# Substitutions in a minibinder against a GFA family protein

The target was a GFA family protein from Gammaproteobacteria, possibly a single domain of it. The surface covered by the binder ran from a leucine-rich helix near the target's C-terminus, across neighbouring strands, to a short polar loop. The binder was a helical miniprotein of 74 residues.

Target sequence: MSSKYGGCACGSVRYKVSGNPLSVHACHCTDCQTLSGSAFGLSMLLNAADIELTRGEPGINDFTASRDRMLRHYCPDCGVALWFSSPGDSSIVAVKPGTLDDTSSLRPIAHMWVRSAQPWLQLGDDVPVFQEQPTLAELLELAKKAGFG

Starting binder: QELLEGNSPEARRERQMRALNGSSDDPAENVDAFLDAAIEDGELTEEDKALVMEFFEEYPNKAIVMMIVFAARN

Predicted complex (target, then binder):
């Protein structure tokens, strides 16, 4: 899809995504389970230039989980997390793609940290599965297969 | 405690990002400097750099290189 819209649960913060995401991945680590309040965290990585606000302004939490310091951009009215960014780098954002209006075509290119995945999940065999963090060589191969360019 | 002030994970990240966002109009020079900064900080090897530079020749996107390098050190 060329353009996509999304927002928080209450409608106070809305956004527009242009262009194609860099990746979509599922992380099953316990931090991502906690941050999402769910079985795993799904993240859609974008160039920051490809997302723009169409209504409202998110609040920002600056915090550290395990070893990762992150900025959580959220709706101040309903608390929904919309995207994450890294302090010191504003060029990439990780959108929570469950906040898109149309989620019907979402599909991760990989599952990470499956060693801590909730055991009821049945992961298919159509995308790579990693027990922990992929290595640098593995990440480079994922990027090549996804056609990043 | 610390051998050098400014060697925290945050300070390393800032120096590396400054190199990646340097003033050169050749993105490969900026990526090269970024990777050298990460090696100097003990976060990458020369073998890692060779793999990343080979990747960058085919896929010249600085943001993807940065994402991969930062993800790999975790």
């Amino acid at each position: 899809m060329s353009s996509k819209y999304g927002g928080c649960a209450c409608g106070s913060v809305r956004y527009k995504v242009s262009g194609n995401p860099l990746s979509v991945h599922a992380c099953h680590c316990t931090d991502c389970q906690t941050l999402s309040g769910s079985a795993f965290g799904l993240s859609m990585l974008l160039n920051a230039a490809d997302i723009e606000l169409t209504r409202g302004e998110p609040g920002i939490n600056d915090f550290t989980a395990s070893r990762d310091r992150m900025l959580r951009h959220y709706c101040p009215d309903c608390g929904v997390a919309l995207w994450f960014s890294s302090p010191g780098d504003s060029s990439i954002v990780a959108v929570k793609p469950g906040t898109l209006d149309d989620t019907s075509s979402l599909r991760p290119i990989a599952h990470m940290w499956v060693r801590s995945a909730q055991p009821w999940l049945q992961l298919g065999d159509d995308v790579p599965v990693f027990q922990e963090q992929p290595t640098l060589a593995e990440l480079l191969e994922l990027a090549k297969k996804a056609g990043f360019g | 405690q610390e051998l050098l002030e400014g060697n925290s994970p945050e300070a390393r990240r800032e120096r590396q990002m400054r190199a990646l966002n340097g003033s050169s109009d050749d993105p490969a020079e900026n990526v090269d400097a970024f990777l050298d900064a990460a090696i100097e900080d003990g976060e990458l090897t020369e073998e890692d750099k060779a793999l990343v530079m080979e990747f960058f020749e085919e896929y010249p996107n600085k943001a993807i290189v940065m994402m991969i390098v930062f993800a790999a050190r975790n």

In the starting model, binder helix 3 lay along the target helix carrying L136 and L140. Helix 4 reached both that helix and the strands, and helix 1 met the target loop around S86. All structures and binding outcomes here were computed, and none was checked by experiment. Each mutant was compared with the parent sequence, meaning the best design up to that point. Substitutions always refer to the binder.

## Mutant 1: A63M

A63, in binder helix 4, only grazed target N47. The predicted affinity of A63M was an improvement over the parent sequence, and the substitution was carried forward.

The methionine packed against target S91 and I92, probably filling space that alanine was too short to reach. Binder E10 also gained contact with target P87, and binder M67 with target S23.

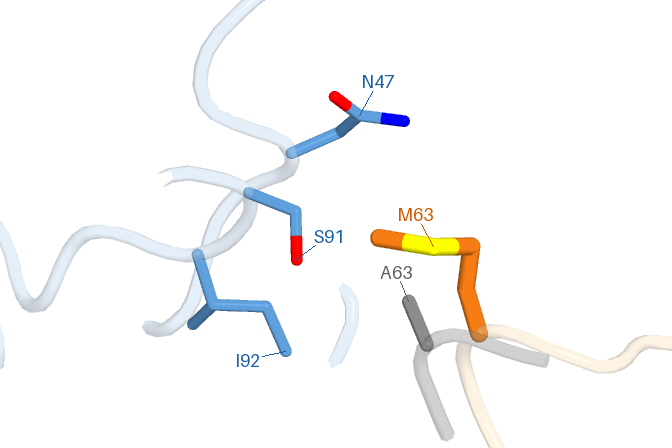
A63M beside target N47, S91 and I92, with the old side chain in gray, the new one in orange and target residues in blue. In every panel, a dashed line is a polar contact in that particular model; the discussion ignores those that don't recur across predictions.

## Mutant 2: E14A

E14, in helix 1, made only glancing contact with target G88. The computed call on E14A was no difference, so the parent sequence stayed.

Alanine brushed G88 just as lightly, suggesting that the glutamate had contributed little. Binder F70 lost its contact with target D89 at no evident cost.

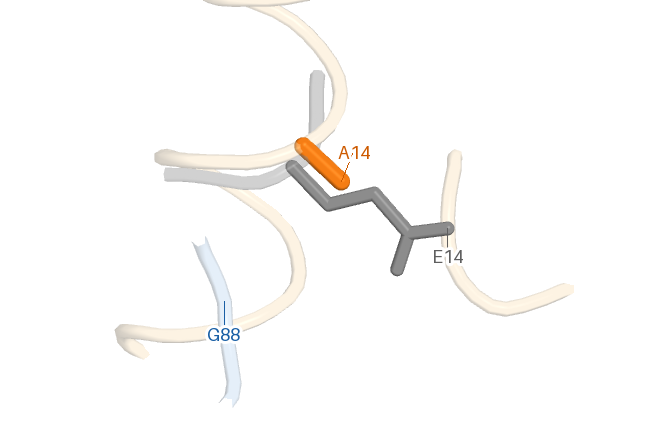
E14A beside target G88.

## Mutant 3: D48L and M63Y

D48, in helix 3, rested on target L136, while M63 lay against target S91 and I92. Against the parent sequence, the double mutant was predicted to bind far more weakly, and it was dropped.

L48 scarcely reached L136, and Y63 only skimmed target N47 and S91. Binder L51 and I68 also came off L136, and F70 off target D89. Both larger side chains thus packed less than those they replaced, but neither could be blamed separately.

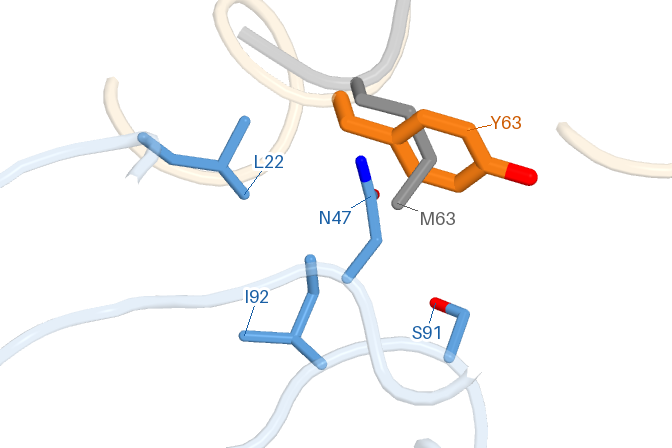
M63Y among target L22, N47, S91 and I92.

## Mutant 4: I68V

Binder I68, in helix 4, sat against target L136, L139 and L140. In the models, I68V bound the target about equally well, and isoleucine was retained.

Valine reached the same leucines. A slightly shorter branched, nonpolar side chain was apparently enough for this hydrophobic patch.

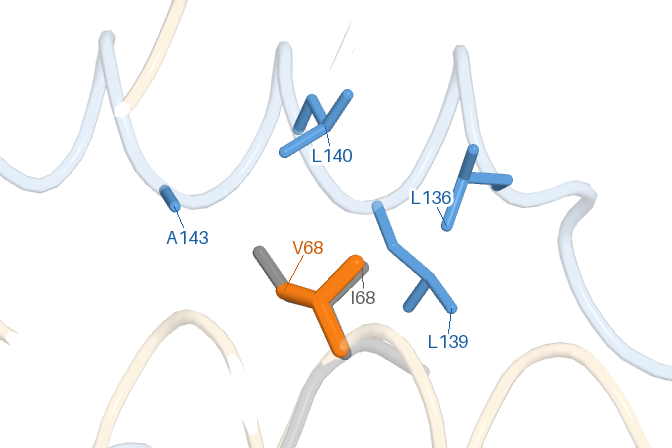
I68V facing target L136, L139, L140 and A143.

## Mutant 5: Y59T

Y59, in the loop before helix 4, leaned on target K144. One would expect Y59T to bind about as tightly as the parent sequence, which remained in place.

Threonine made no lasting contact with the target. The packing of the ring against the lysine therefore seemed dispensable.

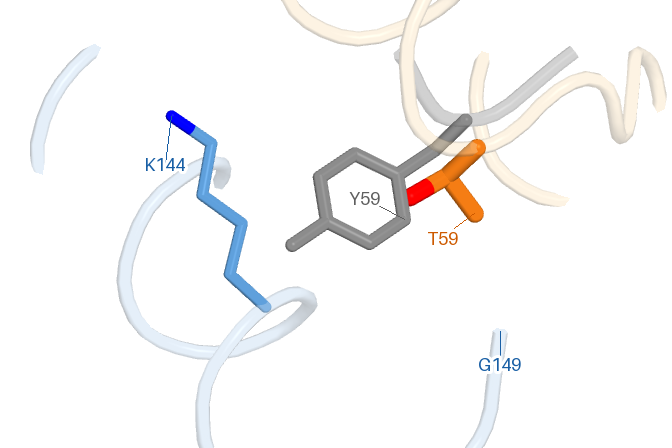
Y59T near target K144 and G149.

## Mutant 6: A72V

A72, near the end of helix 4, touched target L136. As for A72V, the modelled binder ended up binding about as well as before, and alanine stayed.

Valine also packed on L136, and binder M63 picked up target N47. There appeared to be room for the extra methyl groups but little to gain from them.

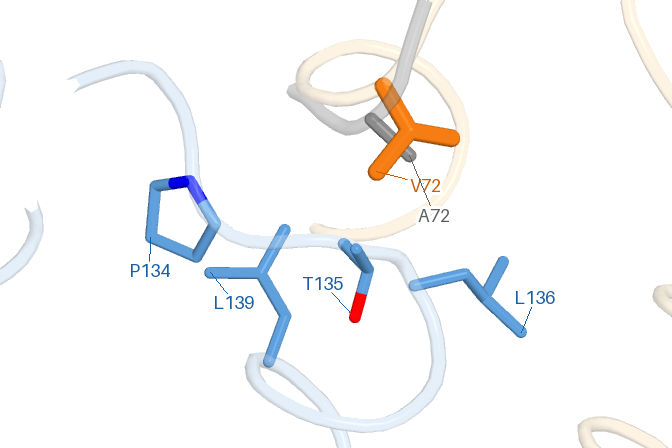
A72V beside target P134, T135, L136 and L139.

## Mutant 7: E10Y

E10, in helix 1, lay against target R69 and P87. The predicted affinity of E10Y marked a decline from the parent sequence, and the mutant was set aside.

Tyrosine packed on R69 and hydrogen-bonded to its backbone, but no longer covered P87. Binder R13 lost target G88, and F70 lost target D89. The new hydrogen bond probably did not make up for removing a negative charge next to an arginine.

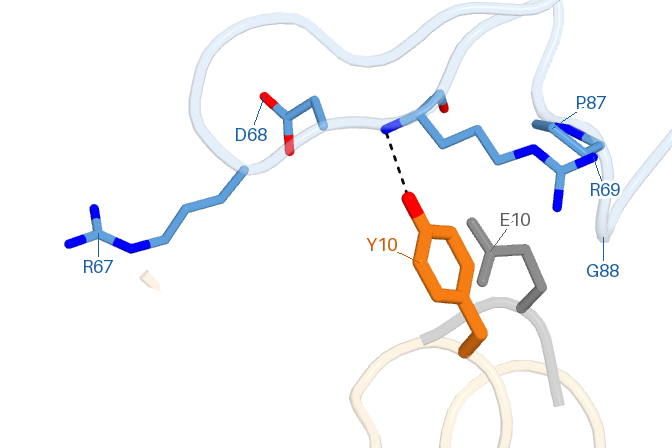
E10Y with target R67, D68, R69, P87 and G88.

## Mutant 8: M17F

M17, in helix 1, lightly brushed target G88, D89 and S91. The computed call on M17F was worse, so methionine was kept.

Phenylalanine settled on S91, while binder R13 lost target G88, and binder L51 and I68 lost target L136. A rigid ring against this polar loop may have shifted the binder enough to loosen packing elsewhere.

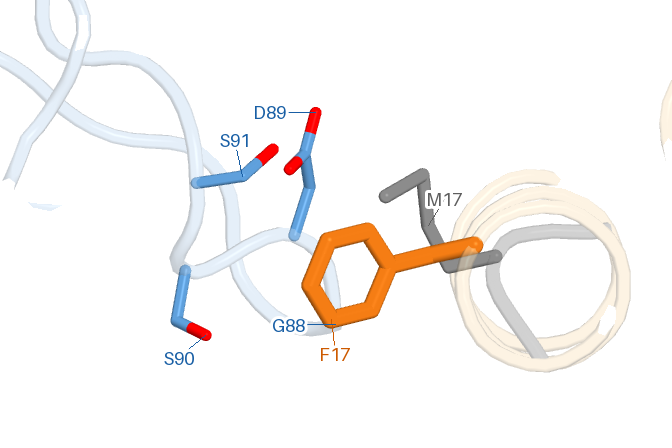
M17F along the target stretch from G88 to S91.

## Mutant 9: L51F

L51, in helix 3, packed against target L136. Compared with the parent sequence, L51F was predicted to bind far more weakly and was discarded.

The mutant could not be placed reliably on the target, so no new contacts could be read. The ring may have been too bulky for the space between the helices, but that remained a guess.

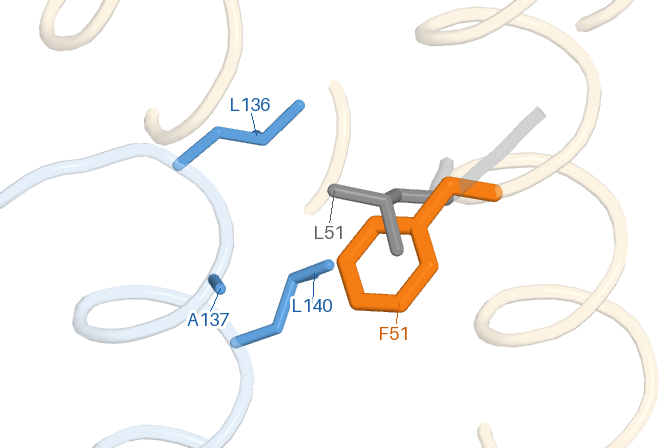
L51F with target L136, A137 and L140.

## Mutant 10: A71M

A71, in helix 4, hydrogen-bonded through its backbone to target Q133. In the models, A71M bound the target better, and it became the parent sequence.

Methionine kept the backbone bond and added packing against target M112 and L139. Its flexible, nonpolar chain probably filled a hydrophobic recess between strand and helix. Nearby, binder M63 traded target I92 for N47, binder I64 gained target L22, and binder M66 gained target S91.

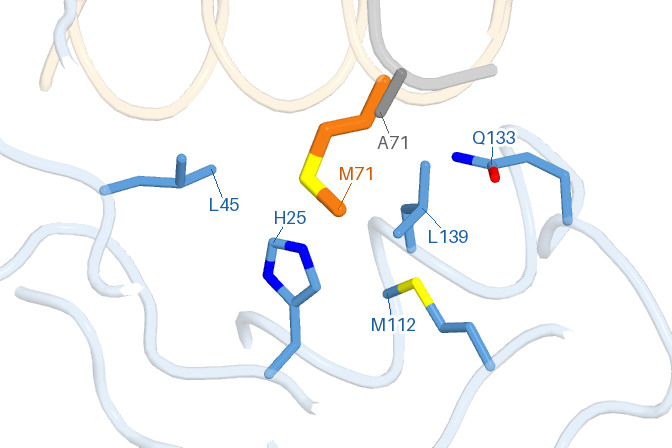
A71M among target H25, L45, M112, Q133 and L139.

## Mutant 11: M63L and M66V

In helix 4, M63 now contacted target N47 and S91, and M66 contacted target S91 and I92. One would expect this double mutant to bind more tightly than the parent sequence, and both substitutions were carried forward.

L63 packed on target L22 and N47, V66 kept I92, and binder R13 gained packing against target S86. Compact branched side chains may have fitted the strands more snugly than the methionines, although the gain could be credited only to the pair.

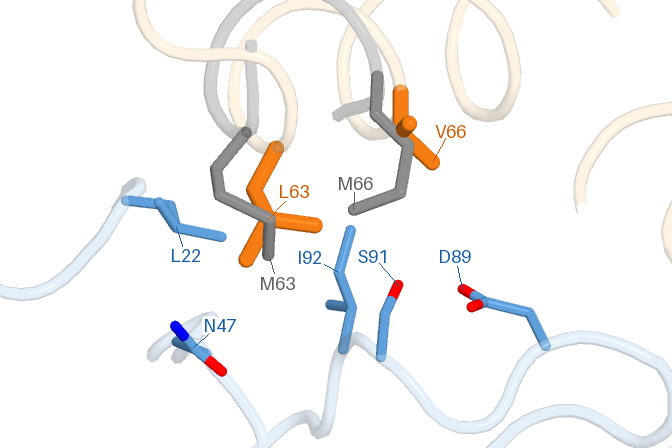
M63L and M66V with target L22, N47, D89, S91 and I92.

## Mutant 12: Y59F

Binder Y59 still rested on target K144. As for Y59F, the binder was predicted to bind about as well as before, and the parent sequence was unchanged.

Phenylalanine kept the lysine contact, so the hydroxyl seemed unnecessary. This agreed with the earlier tolerance of threonine here.

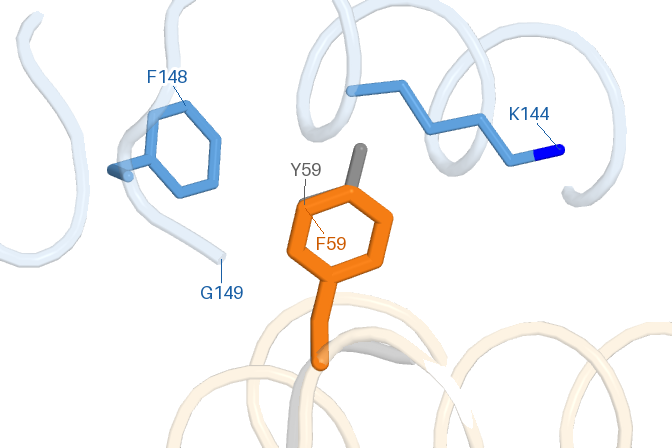
Y59F near target K144, F148 and G149.

## Mutant 13: L3E

L3, in the binder's N-terminal loop, had no persistent contact with the target. The predicted affinity of L3E showed no real departure from the parent sequence, and leucine stayed.

Glutamate also remained clear of the target, which likely explained why the added charge mattered so little.

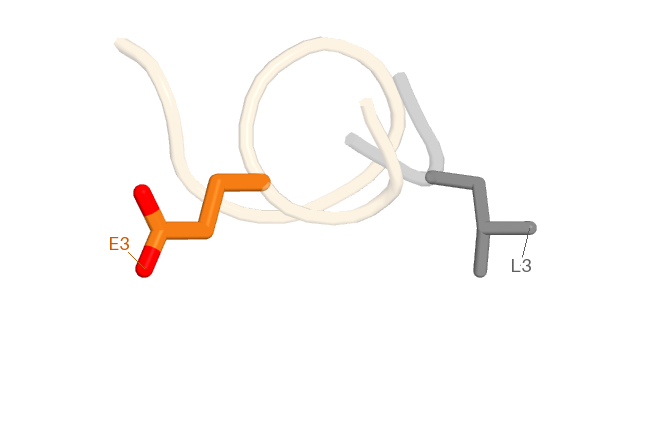
L3E, with the old binder overlaid on the new pose and no target residue near enough to draw.

## Mutant 14: L63Q

Binder L63 lay against target L22 and N47. The computed call on L63Q was worse, and leucine was retained.

Glutamine kept both contacts and added a hydrogen bond to target S91. Binder R13 gained a hydrogen bond to target S86 and packing on D89, but binder E10 lost the salt bridge to target R69 seen in the parent sequence. That loss, or the cost of placing a polar amide against L22, may have outweighed the new bonds.

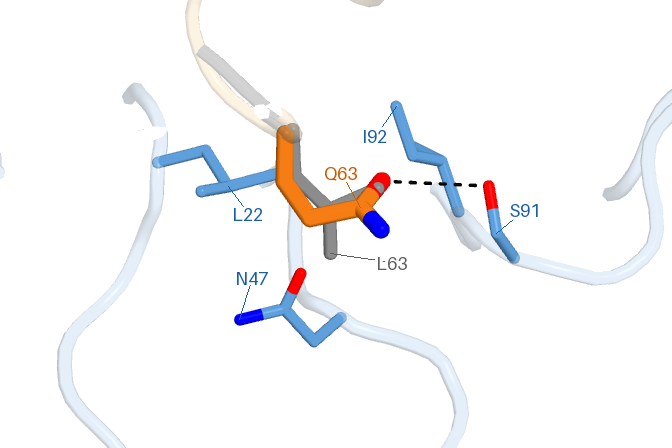
L63Q among target L22, N47, S91 and I92.

## Mutant 15: V52N

V52, in helix 3, sat on target L136. Against the parent sequence, V52N was predicted to bind far more weakly, and it went no further.

Asparagine only grazed target L136 and L140. Those leucine side chains offered no hydrogen-bonding partners, so the amide probably gave up hydrophobic packing for nothing in return.

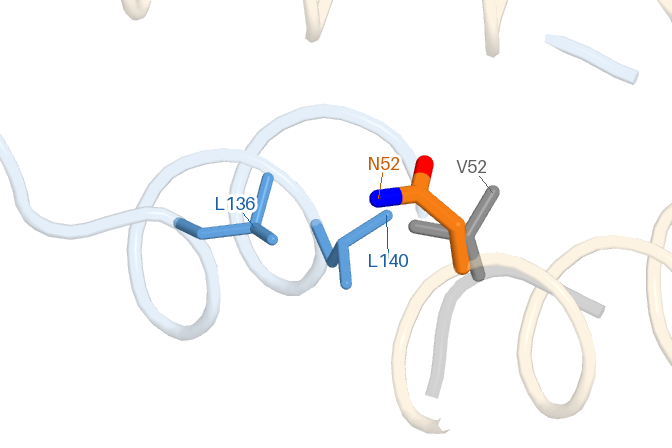
V52N facing target L136 and L140.

## Mutant 16: R13W

R13, in helix 1, packed on target S86 and G88 and hydrogen-bonded to the backbone of P87. In the models, R13W bound the target far worse, so arginine stayed.

Tryptophan exchanged these contacts for packing and a hydrogen bond with target D89, while binder M71 gained target L45. A long, flexible, positively charged donor apparently suited the loop's exposed oxygens much better than a rigid indole.

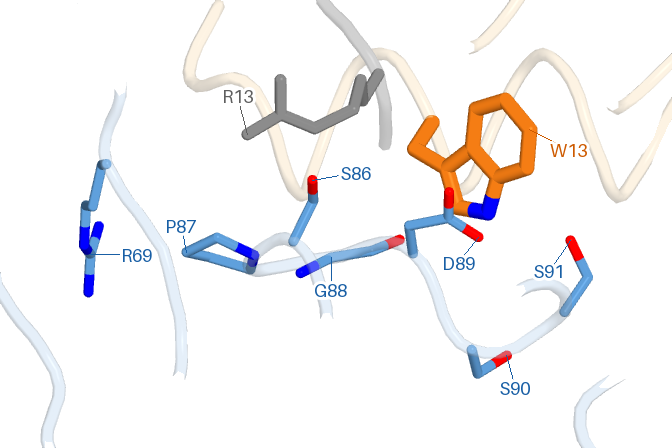
R13W with target R69 and the stretch from S86 to S91.

## Mutant 17: Y59W and I68F

Binder Y59 touched target K144, and binder I68 lay against target L136, L139 and L140. One would expect the double mutant to bind far more weakly than the parent sequence, and neither substitution was kept.

W59 contacted K144 and target F148. F68 held L139 and L140 but traded L136 for target A143, and binder E10 lost its salt bridge to target R69. Crowding of the leucine patch by F68 was plausible, though neither of these rings was tested alone.

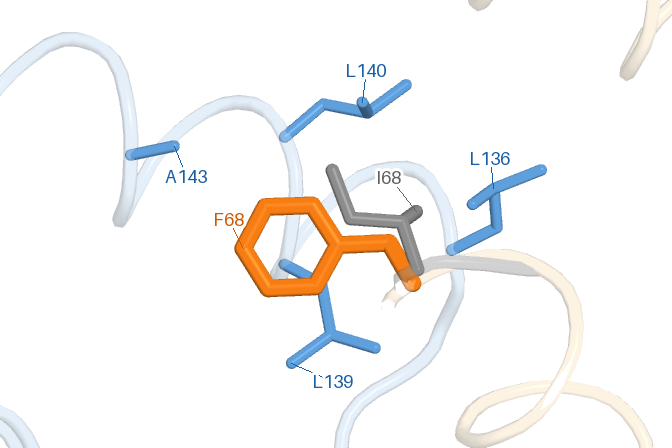
I68F against target L136, L139, L140 and A143.

## Mutant 18: M17T and N74Y

Binder M17 now packed on target D89, while the C-terminal N74 only skimmed target D68 and Q133. As for this pair, the modelled binder ended up binding worse, and both substitutions were dropped.

T17 made only faint contact with target G88 and D89, whereas Y74 packed on D68 and Q133. Lost packing at the loop may have outweighed the added contact at the terminus, but the effects could not be separated.

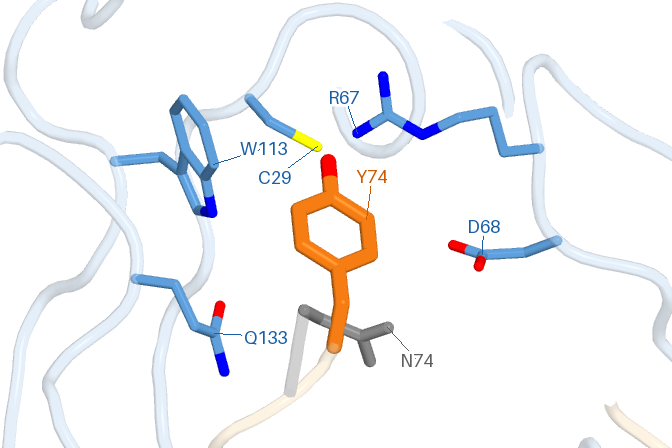
N74Y near target C29, R67, D68, W113 and Q133.

## Mutant 19: E10L

Binder E10 packed on target R69 and P87 and formed a salt bridge with R69. The predicted affinity of E10L declined from that of the parent sequence, so glutamate was kept.

Leucine retained only P87, and binder R13 lost its hydrogen bond to that residue's backbone. Together with E10Y, this suggested that the position benefited from a negative charge facing R69.

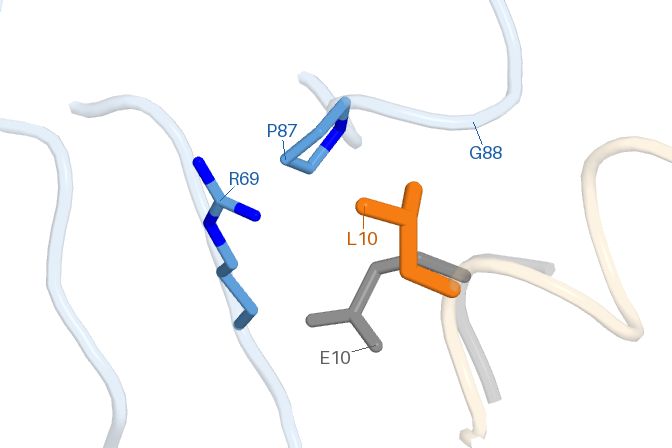
E10L beside target R69, P87 and G88.

## The best design and what the target wanted

The best design was mutant 11, which differed from the start by A63L, M66V and A71M, all in helix 4. It was predicted to bind far better than the starting binder, with a confidently modelled interface.

Final binder: QELLEGNSPEARRERQMRALNGSSDDPAENVDAFLDAAIEDGELTEEDKALVMEFFEEYPNKLIVVMIVFMARN

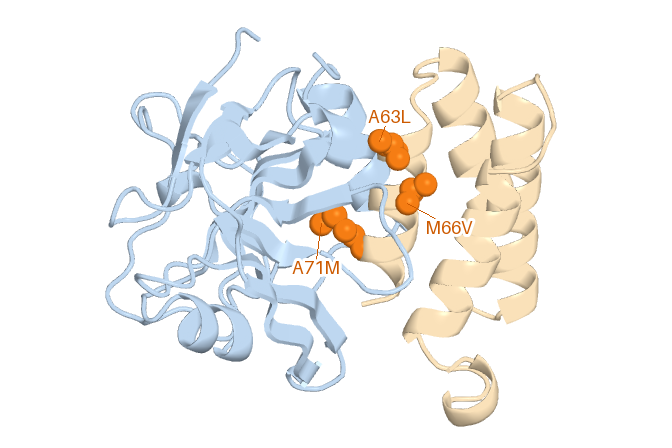
The final complex, with the target in pale blue, the binder in pale orange and side chains that differ from the start as orange spheres.

On the target helix around L136, L139 and L140, the predictions favored modest aliphatic side chains: binder L51, V52, and isoleucine or valine at 68. Binder D48, F55 and A72 also lined this helix. Asparagine at 52 and phenylalanine at 51 were heavily penalized, as were the double mutants containing D48L or I68F.

Across the target strands, the predictions favored nonpolar side chains long enough to reach the surface. Binder M71 bridged target M112 and L139 while its backbone bonded to Q133. Binder L63 and V66, introduced together, covered target L22, N47 and I92, alongside binder M67 on target L45. Glutamine at 63 fared worse despite its extra hydrogen bond.

At target R69 and the loop from S86 to D89, the predictions favored charged, flexible partners, with binder E10 pairing with R69 and binder R13 bonding to the backbone of P87. Binder M17 was best left in place. Positions 3, 14, 59 and 72 tolerated the single substitutions tried without benefiting from them. Overall, the predictions argued against polar groups facing the target's leucines, removal of the charges at 10 and 13, and aromatic rings at 10, 13, 17 or 51.